Changing a minibinder at the surface of Tdi1

A phenylalanine on one of the target's helices met both helices of the starting design, a 71-residue minibinder. The target was the T6SS immunity protein Tdi1 C-terminal domain-containing protein from Methylobacterium. All structures and binding outcomes here were computed predictions, not measurements.

Target sequence: MLSKVGVSSWLDGIFRTCDPELIWPSLDDALDGKNLLQPSDCVPYLISAFGVVYAWNAVIGAIKFDFQRGRITCFEDPNVENHVNNEGSFLAPFIAEKDTYDEYGLYDAAVKKFGPLSENQIFSFAPIFALGGQPEHSNLIVTDVRAHLALLAQPQEFDILHFDSERYPGGFERIE

Starting binder, the first template: MSKEKRKEALKEVLELIIKLAKKLPKFLPPEDAKRYAEQFGDIFEKLLDLLGDEDAESFRKRFRKAAKKIR

Round 1 evaluated A9S and L10W together, and the predicted effect on binding was neutral. Binder position 9 traded contact with target Asp41 for a hydrogen bond to the backbone of target Ser40. The binder's Trp10 still touched target Trp24 and also reached Val43, but contacts with target Ala58 and Phe94 were lost elsewhere. The template, meaning the best design so far, stayed unchanged.

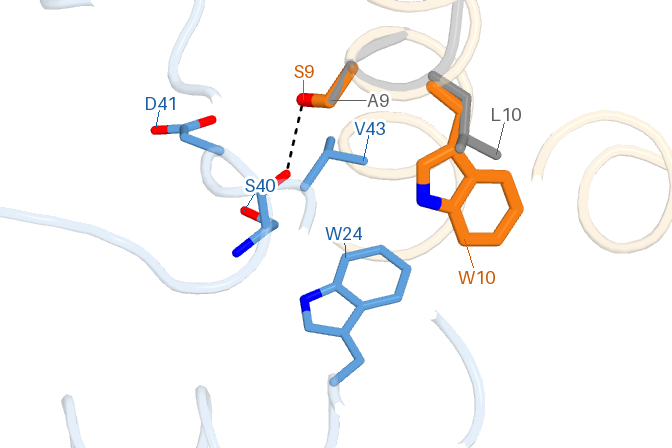
A9S and L10W, with old side chains in gray, new ones in orange, and target Trp24, Ser40, Asp41 and Val43 in blue. Here and below, any dashes link polar atoms that lie close in one sampled model; the text follows the consensus of the predictions, so the two can differ.

Round 2 made L50V in the second helix, and predicted affinity improved. Like leucine, valine lay against target Pro20, Glu21 and Trp24. Nearby, the binder gave up hydrogen bonds to target Thr17, while its Ile43 left that threonine and met target Trp10 and Leu46. The shorter side chain may have let the helix settle into better hydrophobic packing. This design became the template.

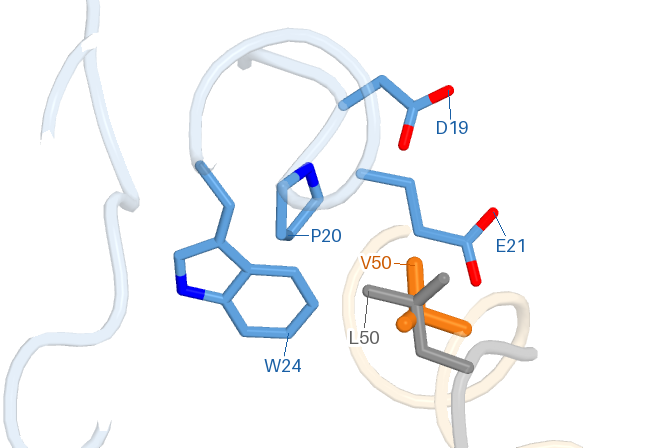
L50V beside target Pro20, Glu21 and Trp24.

Round 3 combined V13F and L28F, and was flagged as a predicted affinity gain. Binder Phe13 kept valine's contacts with target Val43 and Trp56 and extended to Tyr45 and Phe90. In the binder's loop, Phe28 met target Leu91 and Ile95, where leucine had made no lasting contact. Both rings covered more hydrophobic surface, so the credit could not be divided. Both were carried forward.

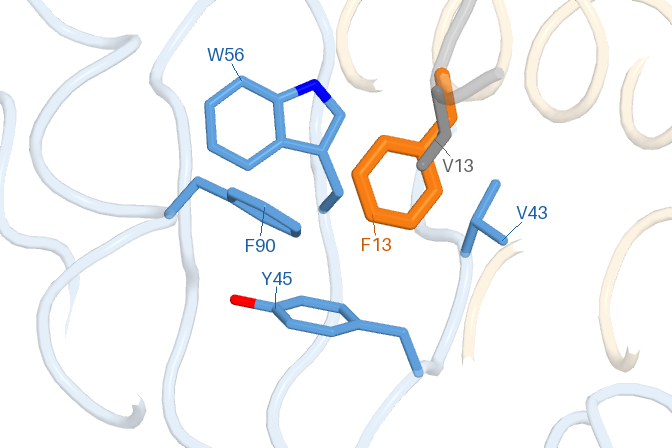
V13F among target Val43, Tyr45, Trp56 and Phe90.

In round 4, the binder bearing R6T was predicted to perform like the template. Threonine, early in the first helix, stayed against target Trp24 and Ser40 but lacked arginine's salt bridge to Asp28. That charge pair therefore seemed dispensable, although the template kept Arg6.

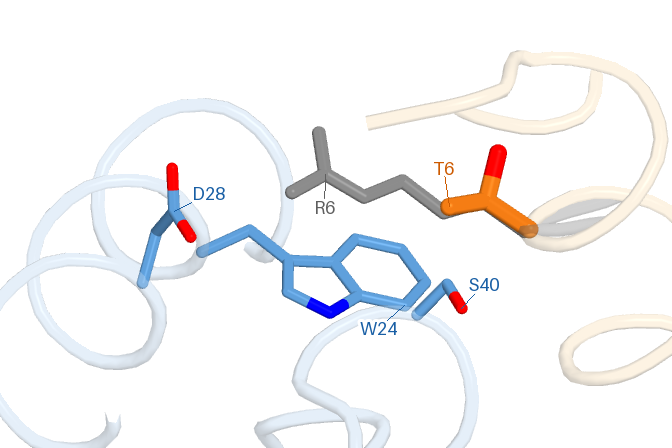
R6T near target Trp24, Asp28 and Ser40.

Round 5 tested I17E in the first helix, and the computed call was unfavorable. Glutamate touched target Phe90 just as isoleucine had, and the binder's Leu16 and Leu47 even gained contacts. The likely cost was holding a charged group, which prefers water, against a nonpolar ring. The template kept Ile17.

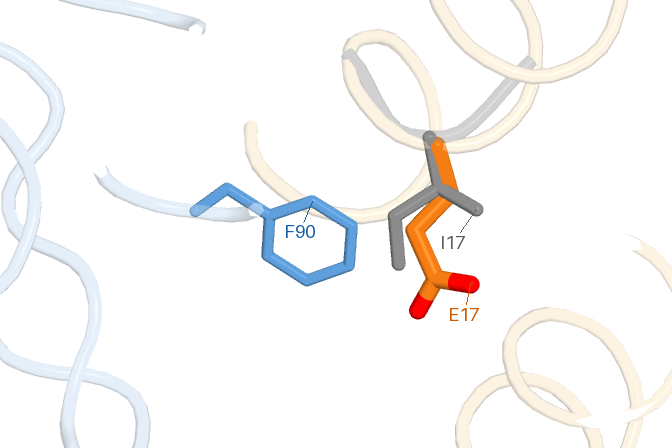
I17E next to target Phe90.

Round 6 made L20V, and predicted affinity was essentially unaltered. Leucine at this first-helix position had rested on target Phe90, while valine touched Glu87 and Leu91 as well. Either hydrophobic side chain apparently served, and the change was not adopted.

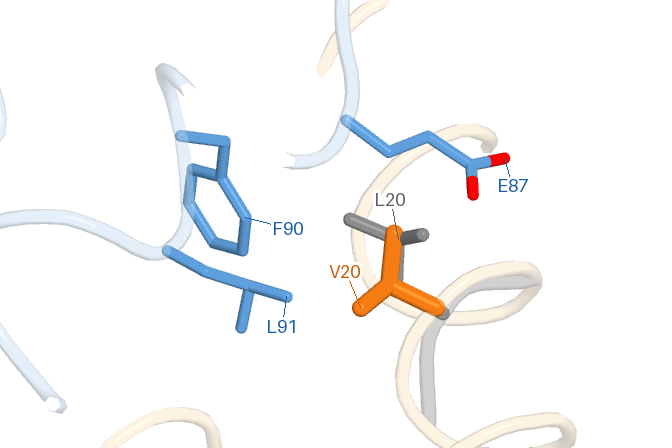
L20V with target Glu87, Phe90 and Leu91.

Round 7 introduced K5H, flagged by the prediction as making little difference to affinity. Histidine preserved lysine's contact with target Ser40 and added a hydrogen bond to Asp41. Such a bond near the end of the binder may merely replace one made with water. The template kept Lys5.

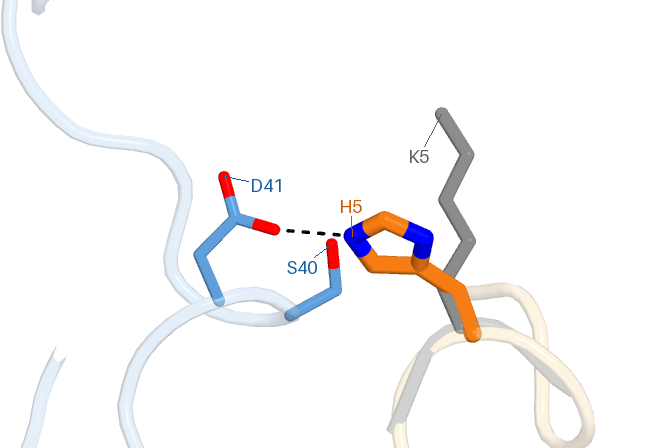
K5H beside target Ser40 and Asp41.

In round 8, the binder bearing F13W was predicted to fall far short of the template. Phenylalanine had fitted among target Val43, Tyr45, Trp56 and Phe90, but with tryptophan the binder could not be placed reliably, leaving no new contacts to examine. The larger ring plausibly exceeded the available space, and it was discarded.

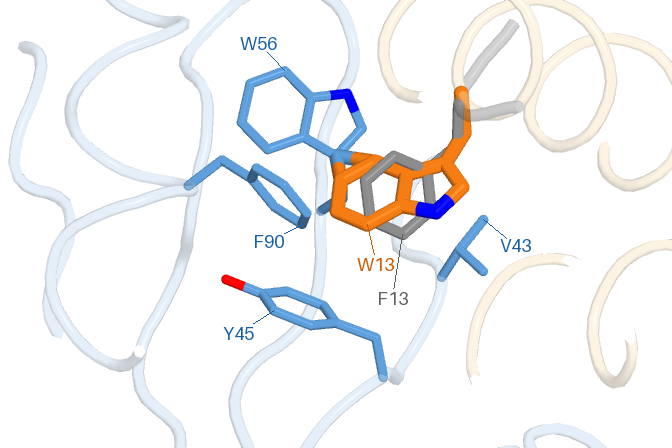
F13W with target Val43, Tyr45, Trp56 and Phe90.

Round 9 evaluated E45Q in the second helix, and the predicted effect was neutral. Glutamate had no consistent partner on the target, whereas glutamine reached target Leu2. This contact near the target's terminus appeared to be worth little, and the template stood.

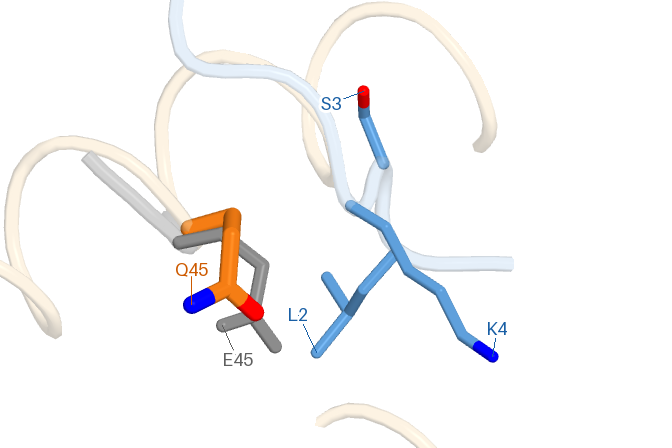
E45Q near target Leu2, Ser3 and Lys4.

Round 10 made F13S, and predicted affinity remained about the same. Serine only grazed target Val43 and Trp56 and no longer reached Tyr45 or Phe90. Other contacts may have compensated, notably binder Leu16 returning to target Phe90. The ring at position 13 thus seemed unnecessary, which suggested, without proving, that L28F had mattered more in round 3. The template retained Phe13.

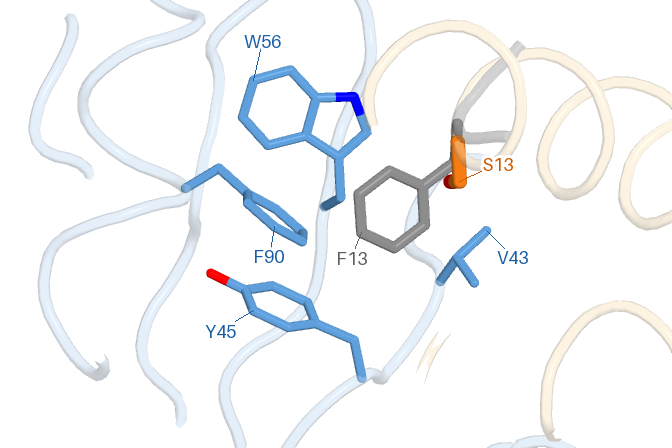
F13S among target Val43, Tyr45, Trp56 and Phe90.

Round 11 introduced L16Y in the first helix, and the flag was a predicted gain in affinity. Leucine had touched target Trp56 and Glu87, while tyrosine spanned target Trp56, Asn85 and Phe90. Elsewhere, binder Leu20 gained target Leu91, binder Ile17 left target Phe90, and binder Lys19 lost its salt bridge to target Glu87. A ring meeting both aromatic neighbors probably outweighed those losses. Tyr16 joined the template.

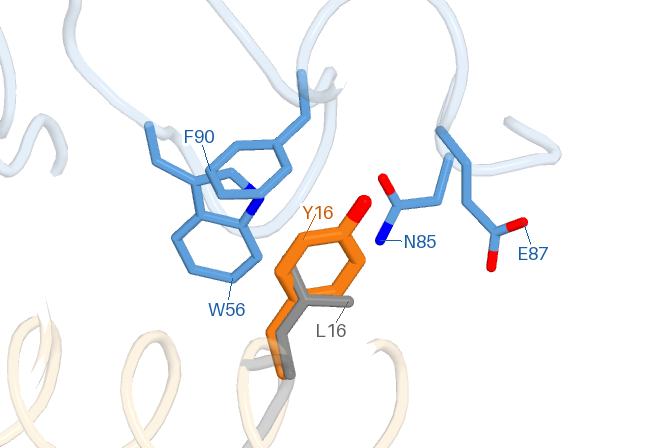
L16Y with target Trp56, Asn85, Glu87 and Phe90.

In round 12, the binder bearing K5R and Q39K was predicted to match the template. Binder Arg5 stayed on target Ser40 without the salt bridge to target Asp41 that lysine made in this template. In the second helix, Lys39 lay against target Trp10 and Phe94, as glutamine had. The packing was largely preserved, and neither change was kept.

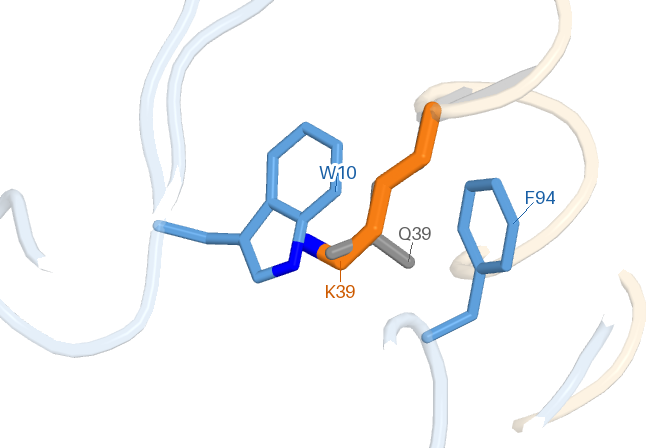
Q39K beside target Trp10 and Phe94.

Round 13 tested F13R, and the computed call was strongly unfavorable. No dependable model of the complex emerged, so contacts could not explain the result. Arginine presumably brought too much length, and an unpaired charge, to the pocket where phenylalanine had met target Val43, Tyr45, Trp56 and Phe90. Together with the other variants, this suggested that position 13 tolerated shrinking far more readily than growing. Binder Phe13 stayed.

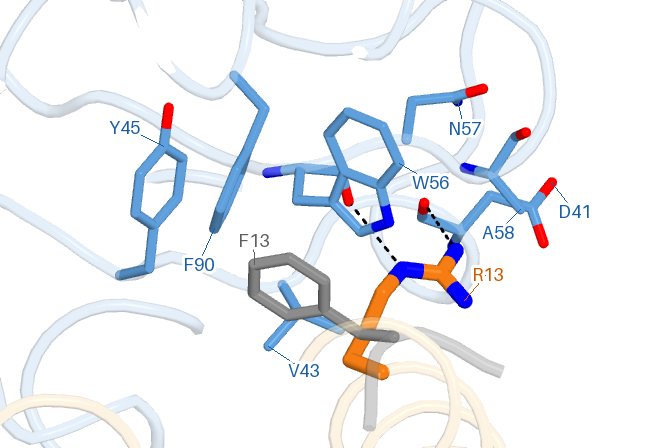
F13R with target residues including Val43, Tyr45, Trp56 and Phe90.

Round 14 made L20D, and predicted affinity was compromised. Leucine had sat against target Glu87, Phe90 and Leu91, but aspartate only brushed Gly88, Phe90 and Leu91, and binder Phe28 lost target Ile95. Since the similarly small valine had been tolerated, the likelier problem was a negative charge on a hydrophobic patch beside target Glu87. The change was dropped.

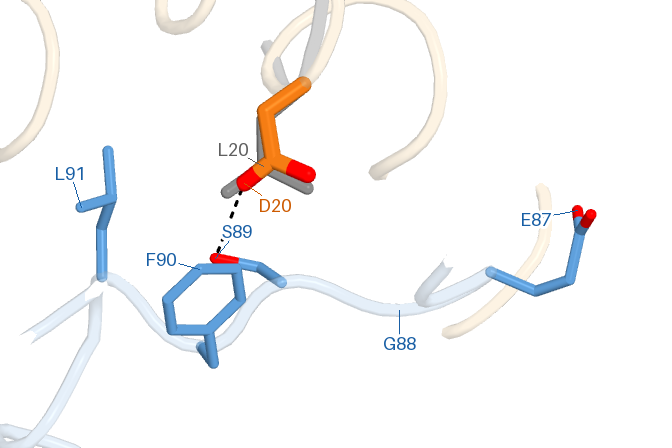
L20D near target Glu87, Gly88, Phe90 and Leu91.

Round 15 introduced Q39K alone, flagged as having little predicted effect on affinity. Lysine again kept glutamine's contacts with target Trp10 and Phe94, perhaps because either side chain can lay its carbon stem against those rings. This implied that round 12 had not concealed a gain and a loss canceling each other. The template kept Gln39.

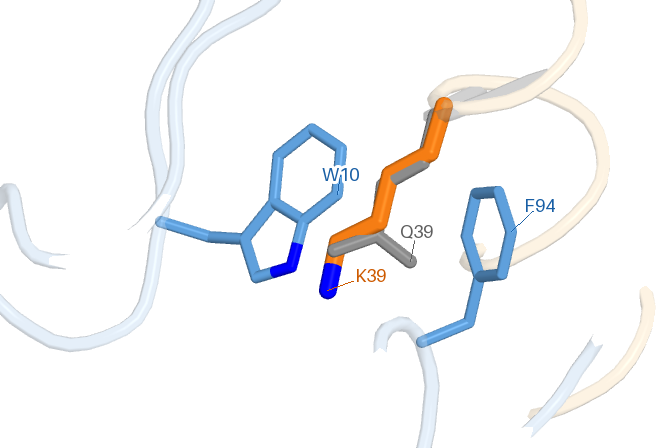
Q39K with target Trp10 and Phe94.

The best design overall was the template from round 11, carrying V13F, L16Y, L28F and L50V. Its interface was modeled with confidence, and its predicted binding was far better than that of the starting design.

Final binder: MSKEKRKEALKEFLEYIIKLAKKLPKFFPPEDAKRYAEQFGDIFEKLLDVLGDEDAESFRKRFRKAAKKIR

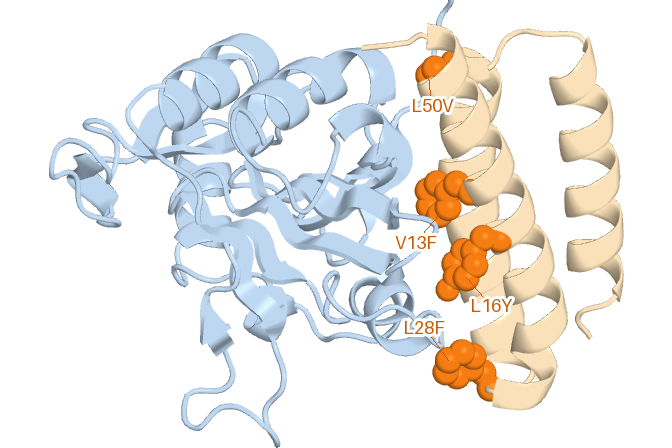
The whole final complex, with the target in pale blue, the binder in pale orange, and the side chains changed by V13F, L16Y, L28F and L50V as orange spheres.

For this target, the predictions favored hydrophobic coverage running from its Trp56 across Phe90, Leu91, Phe94 and Ile95. On the binder, that meant an aromatic side chain at 16, nonpolar ones at 17 and 20, and probably phenylalanine at 28, with Tyr36, Phe40 and Ile43 supplying packing that was never tested by substitution. Binder position 13 accepted phenylalanine or a smaller uncharged residue, and position 50 preferred compact valine to leucine. Polar changes at binder positions 5, 6, 39 and 45 mattered little. The changes predicted to be worth avoiding were acidic residues at 17 or 20 and, above all, tryptophan or arginine at 13.